A glutamate stands out on the strands of Imm1, an immunity protein from Actinomycetes: it is an acidic side chain in a site it shares with isoleucines, a leucine and aromatic rings. Imm1 is the target, and the binder is a nanobody.

Target sequence: MSSPVHHLTVIRYPADRPGDTVVTVEPTWDDVAAAVSRLDDHEFPIVELSCTEHDDDEALLVIGGRGRYALTQSVPGWQFSDPSRPDREVRLWTSDQGYFCTEREIITDLGLVLRIVEEFYRTGSYDGLDRFAGVADDSEVTP

Starting nanobody: QVQLQESGGGLVQPGGSLRLSCAASGTGSKFRFVGWYRQAPGKERELVASIDVNNRTNYAESVEGRFTISRDNVKNTLYLQMNSLKPEDTAMYYCRDFTFQSWGQGTQVTVSS

Here is the predicted structure of the unmutated complex.
């Protein structure tokens, strides 16, 4: 059974050389889960899931690591948000710019991150992902 | 690899305007996290403006209200609209794709009466 996800892109951001990417074509779920679990807000700050080579509008970005993760579409569109949380600014990824968002957009539980990413991996769609808003961790998510 | 090319620089009088453009070529660049930097003679390169995947922008205090960063996803082009230019805006301007830590070659902006 194939996934609608065509590309897994891991961004590397090493301190002592230019950043680069590693692309896996037609990734397995295990490939994706490992890449997301490797996120560290520093050397590995971003993972991308793309459904086609030429349609970046469907790419899901997972940004952060070390217990602070943001999930957003690669262009304005879907972004994980829990409106019950404070609208306080947060900076992820320690580059010279970083990624600015709010506490509403942060997931702290890697298990929940992986559940949301798995849903996108299987469907290629942002539909239904809002059901994860207000969920504290993956134990609260129904199949 | 990502190759970035700036254009639109030039000589302009104080109070004038310029629009800088940055085009990407090669595979991989999607302009997700991008910005403009500048370097004046004898100074370090500084961030002028940035834009992220959600169109959230950030500006150096010295240019806020005068400069506007924007992106055209169809043309895969980054822009910097510079209004009310001052002599202290004189610098080489570079676009940068933060995902690849890539720099363009630069375009010179000179503001002089």

All structures and binding outcomes here are computed predictions, not measurements. Numbering runs sequentially along each chain, and residues belong to the binder unless marked as the target's.

## Trial 1: R56F, F100Y

R56 in CDR2 forms a salt bridge with target E105 and hydrogen-bonds to the backbone of target F100. The binder's own F100, in CDR3, has no steady partner. The variant shows far poorer predicted binding, with no reliable pose. Losing arginine's polar contacts may matter, but the swaps are not separated.

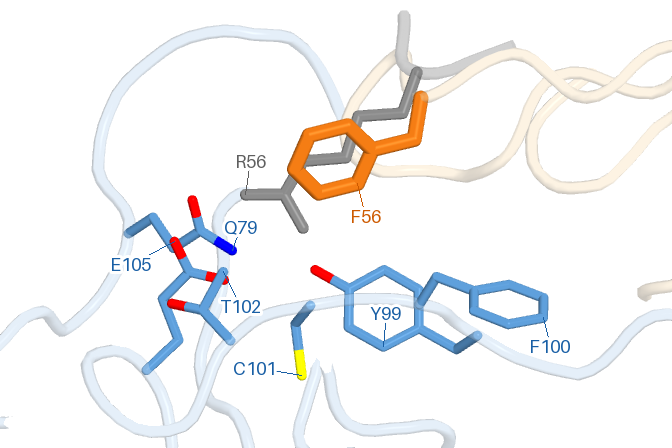
R56F overlaid on the earlier pose near target F100 and E105, with the old side chain gray, the new orange and target residues blue. Here and below, any dashes link polar atoms that lie close in one sampled model; a bond that most other predictions lack is treated as absent in the text.

## Trial 2: K30D, R56Y

K30 in CDR1 pairs with target D56, and R56 with target E105. Predicted binding after these swaps: sharply reduced. The binder finds no dependable placement, plausibly because it sheds positive charge against an acidic surface. The start remains the running best.

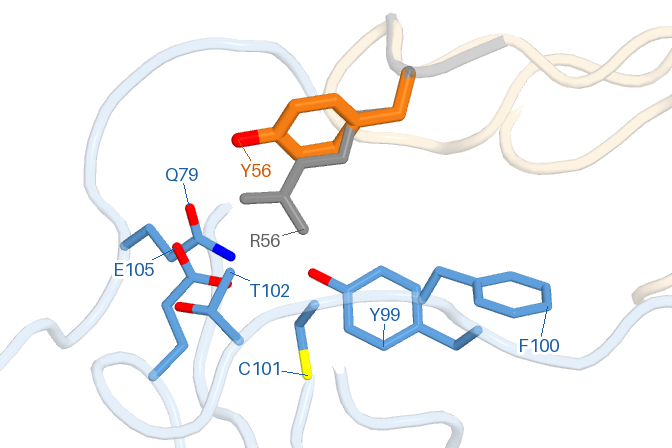
R56Y overlaid on the earlier pose near target Q79, F100 and E105.

## Trial 3: N55D, F100L

N55 in CDR2 grazes target P76, while F100 makes no lasting contact. Judged against the running best, the pair confers improved predicted binding and is carried forward. D55 rests against target P76, and L100 meets target D20 and makes a backbone hydrogen bond with target G19. Leucine may seat CDR3 better, though either swap could help. The gain comes despite R56 losing its salt bridge.

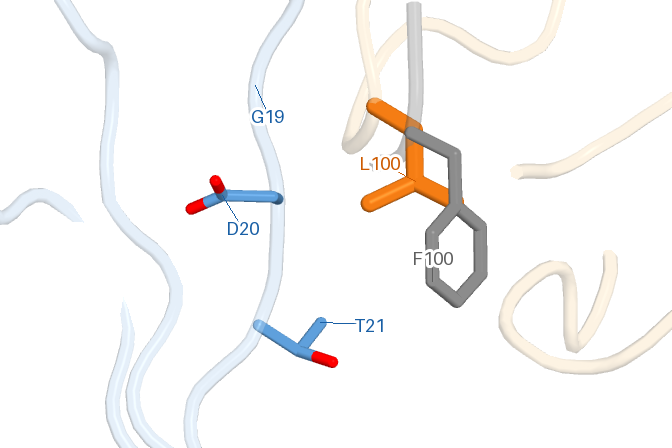
F100L beside target G19, D20 and T21.

## Trial 4: R32Y, F33L, T99D

In CDR1, R32 pairs with target E48, the strand glutamate, and hydrogen-bonds to target S74 and D57, while F33 covers target L61, I63 and Y99. T99 in CDR3 contacts target I11 and Y13. The variant is expected to bind far more weakly than the running best. No trustworthy pose emerges, so contacts cannot single out a cause.

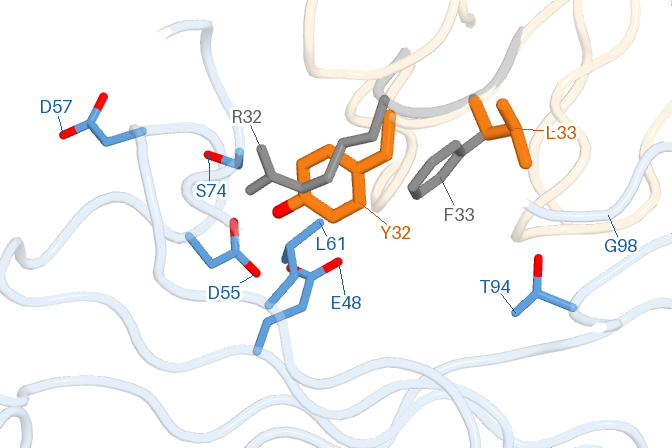
R32Y and F33L overlaid on the earlier pose near target E48, L61 and S74.

## Trial 5: G28F, R32Y, N58R

G28 in CDR1 has no steady partner, R32 pairs with target E48, and N58 in CDR2 brushes target Q97. The variant shows better predicted binding and becomes the running best. F28 lies against target I11 and T21. Y32 hydrogen-bonds to target E48, retaining the packing against target L61 and S74. R58 pairs with target E89 and touches target F100, and R56 regains its salt bridge. Added nonpolar contact and charge pairing may both contribute.

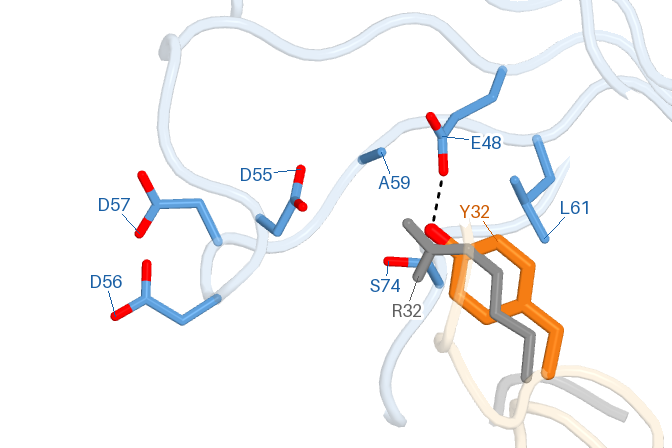
R32Y beside target E48, L61 and S74.

## Trial 6: Y32H, Q101T

Y32 engages target E48, L61 and S74, and Q101 in CDR3 leans on target Y13. Modelled binding after these swaps: greatly reduced. The pose shifts, H32 keeps only target S74, and T101 has no stable contact. Both shorter side chains probably fall short of their former partners.

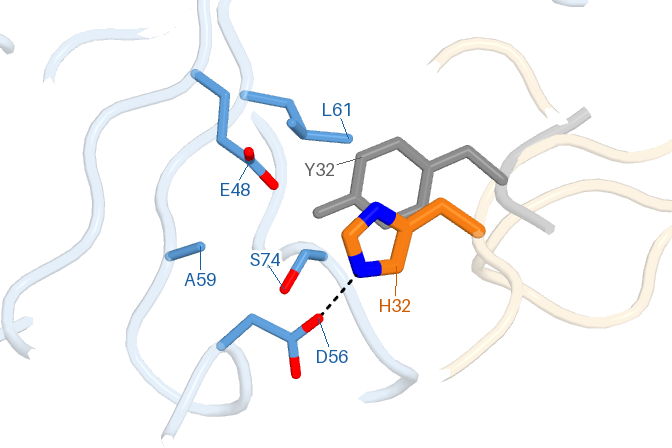
Y32H beside target E48, L61 and S74.

## Trial 7: D55Y, T99D

D55 touches target P76, and T99 touches target I11. Judged against the running best, the pair confers greatly diminished predicted binding. Y55 keeps the proline contact, but D99 sits close to target E48. Charge repulsion is the likely cost, which also fits trial 4.

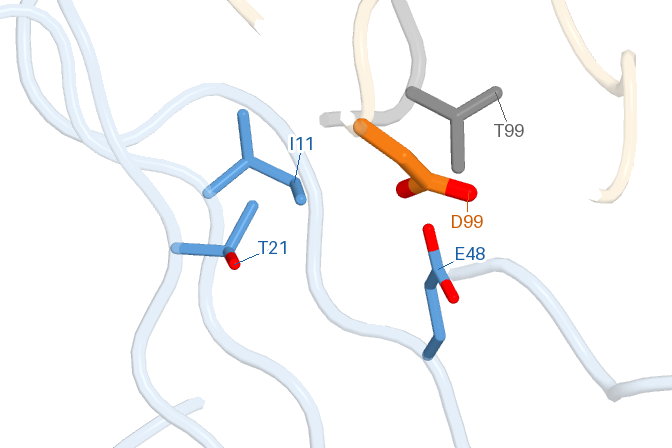
T99D near target I11 and E48, with the old binder overlaid on the new pose.

## Trial 8: K30H, Q101F

K30 now pairs with target E48 and touches target D55, while Q101 contacts target Y13. The variant is expected to bind more weakly than the running best. F101 spreads over target I11, Y13 and P18 through T21, but H30 only rests on target D57, and F28 loses its packing. These losses, including the salt bridge, may outweigh the new aromatic contact.

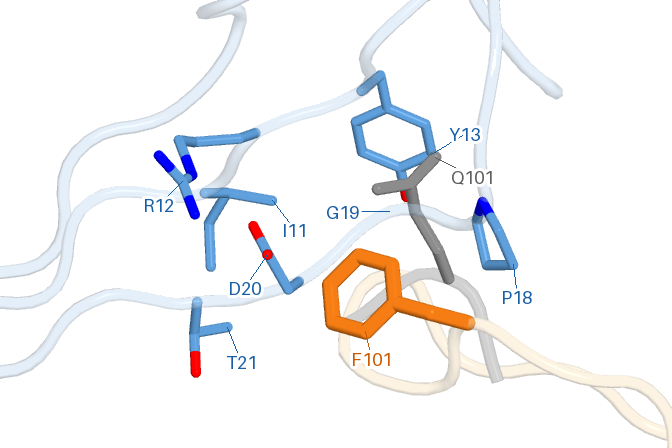
Q101F near target I11, Y13 and P18 through T21, with the old binder overlaid on the new pose.

## Trial 9: F28G, N54D

F28 covers target I11 and T21, and N54 in CDR2 hydrogen-bonds to target T72 and Y99. The variant shows far poorer predicted binding and cannot be placed reliably. Removing the ring may cost useful packing, though this trial alone cannot assign the blame.

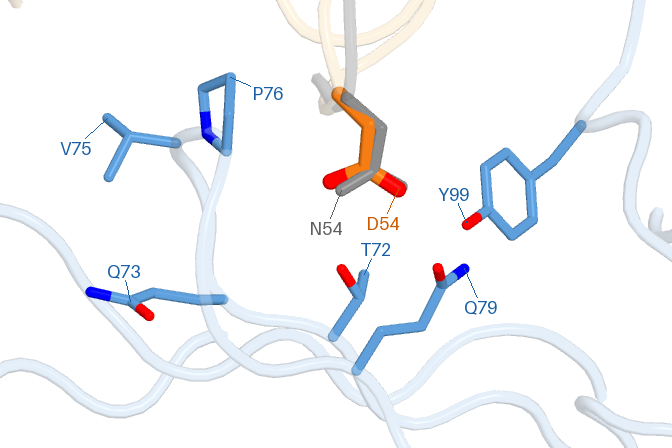
N54D overlaid on the earlier pose near target T72, Q79 and Y99.

## Trial 10: F33Y, D52L, L100I

F33 nestles among target I46, L61, I63, W93 and Y99. D52 in CDR2 touches target Y99, and L100 lies along target G19 and D20. Computed binding after these swaps: sharply reduced, with no settled pose. A hydroxyl may suit the hydrophobic patch poorly, but the other swaps could also be responsible.

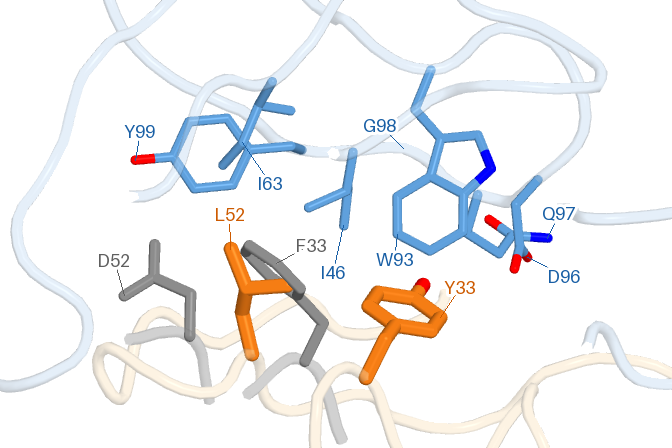
F33Y and D52L near target I46, I63, W93 and Y99.

## Trial 11: N54P, D55L

N54 hydrogen-bonds to target T72 and Y99, and D55 meets target P76. Judged against the running best, the pair confers much weaker predicted binding. L55 keeps its contact, whereas P54 only skims target T72 through P76, and F28 loses its packing. Proline's lack of a polar side chain and its rigid backbone are plausible causes.

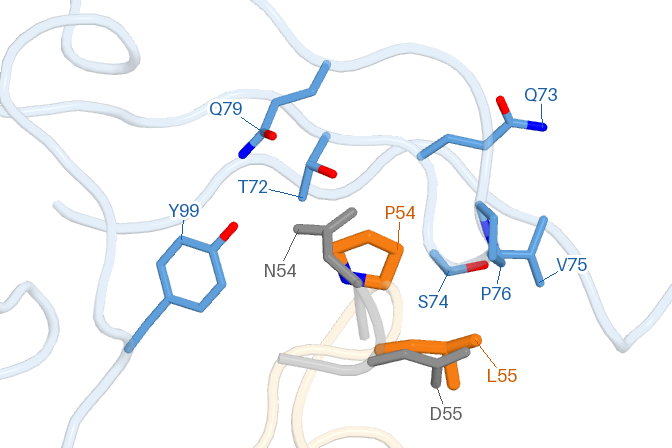
N54P and D55L near target T72, P76 and Y99.

## Trial 12: R56F, R96T

R56 bonds to target Q79 and E105, and R96 in CDR3 forms a salt bridge with target D96. The variant is expected to bind far more weakly than the running best. No credible pose remains. Every aromatic swap at position 56 accompanies a large drop, suggesting that arginine suits it, although none is tested alone.

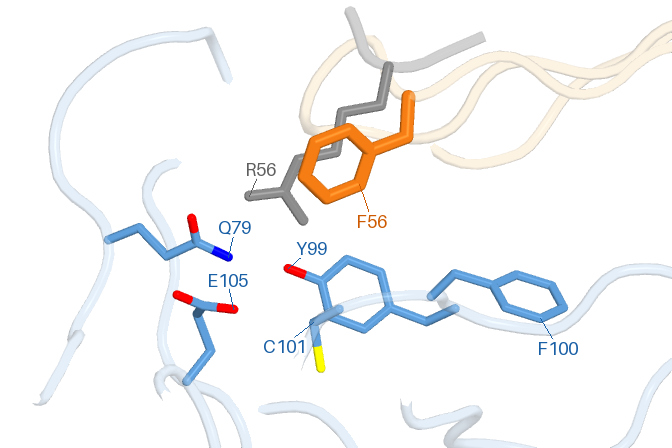
R56F near target Q79, F100 and E105.

## Trial 13: N54F, F98S

N54 bonds to target T72 and Y99, while the ring of F98 in CDR3 rests on target D96 and Q97. The variant shows poorer predicted binding. F54 trades hydrogen bonds for packing against target T72, P76, G77 and Q79, and S98 hydrogen-bonds to target D96. Neighbouring V53, D55 and R56 lose contacts, so the bulky ring may unsettle CDR2.

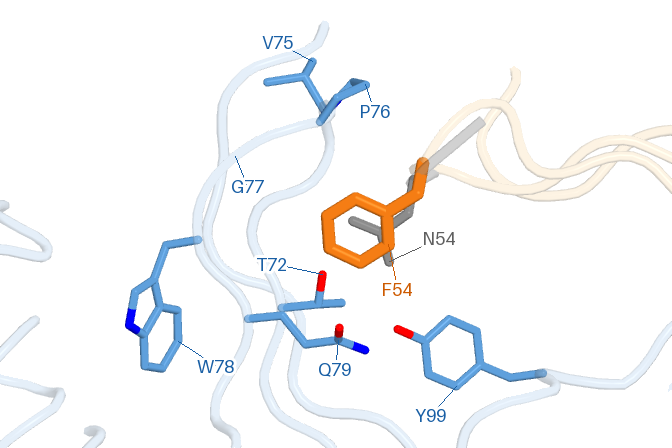
N54F near target T72, P76, Q79 and Y99.

## Trial 14: F31L, N54D

F31 in CDR1 has no steady partner, and N54 bonds to target T72 and Y99. Predicted binding after these swaps: about unchanged, so neither is kept. D54 preserves those hydrogen bonds and adds target Q79, while R56 loses its salt bridge. A small polar residue appears sufficient, pointing to F28G as the likelier problem in trial 9.

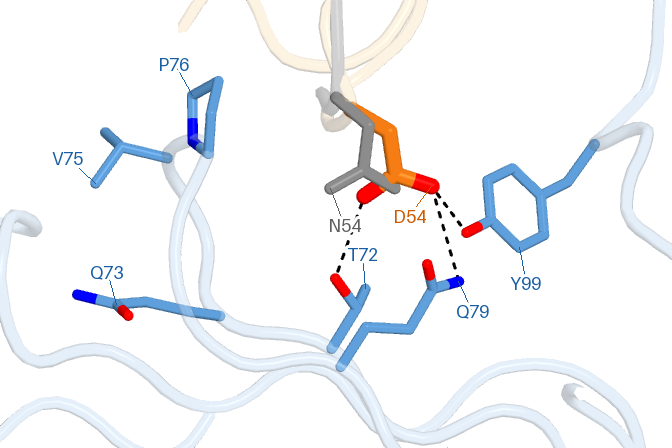
N54D near target T72, Q79 and Y99.

## Trial 15: Y32G, R58V

Y32 engages target E48, L61 and S74, and R58 reaches target E89 and F100. Judged against the running best, the pair confers greatly diminished predicted binding. The pose is unresolved, perhaps because glycine removes the ring's packing and valine cannot form a salt bridge.

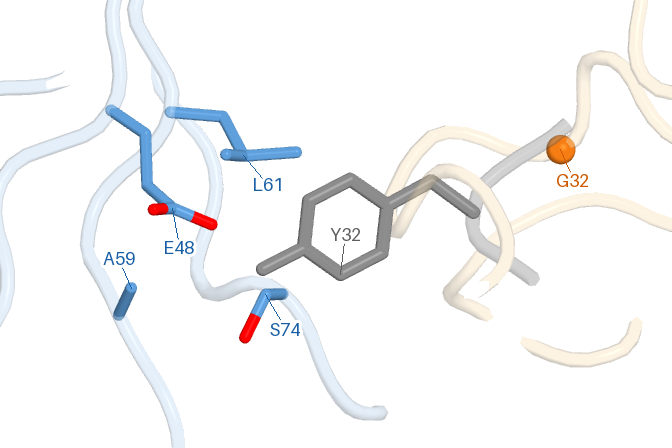
Y32G overlaid on the earlier pose near target E48, L61 and S74.

## Trial 16: S29A, F31L

Neither S29 nor F31, both in CDR1, touches the target consistently. The variant is expected to bind more strongly than the running best, and both swaps are kept. The new residues also lack steady contacts. Elsewhere, F28 gains target E48, F98 exchanges target D96 for target W93, Q101 bonds to the backbone of target G19, and framework Y37 loses its bond to target D96. The loop may settle differently, but direct contacts do not explain the gain.

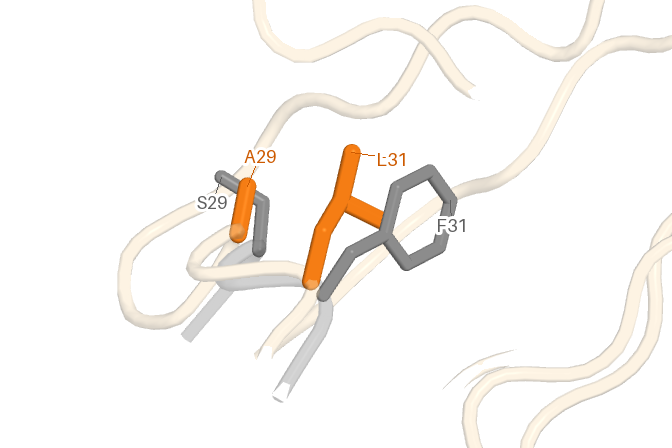
S29A and F31L, with no target residue near enough to draw.

## The resulting design

The overall best carries G28F, S29A, F31L, R32Y, N55D, N58R and F100L, and its predicted binding is far better than the start's.

Final sequence: QVQLQESGGGLVQPGGSLRLSCAASGTFAKLYFVGWYRQAPGKERELVASIDVNDRTRYAESVEGRFTISRDNVKNTLYLQMNSLKPEDTAMYYCRDFTLQSWGQGTQVTVSS

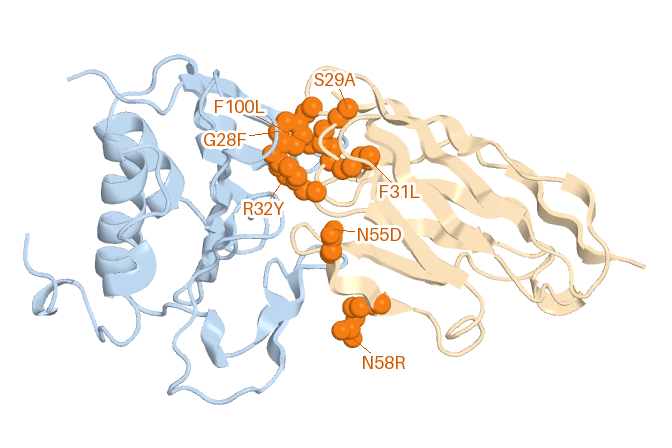
The final complex, with the target pale blue, the binder pale orange and changed side chains as orange spheres.

## What Imm1 wants from a binder

The predictions favor aromatic rings in CDR1: F28 over target I11 and T21, Y32 hydrogen-bonded to target E48, and F33 in the hydrophobic patch around target L61, I63 and W93. In CDR2 they favor a small hydrogen-bonding residue, asparagine or aspartate, at position 54. In CDR3 they favor F98, an uncharged T99 and L100, whose backbones bond to target Y13 or G19.

The favored design also meets the target's acids with positive charge: K30, R56, R58 and R96 pair with target E48, E105, E89 and D96, respectively.

Because swaps always come in groups, preferences at single positions remain inferences. Within that limit, the predictions favor avoiding an acid at 99, aromatics at 56, proline or a bulky ring at 54, and smaller side chains at 28 and 32.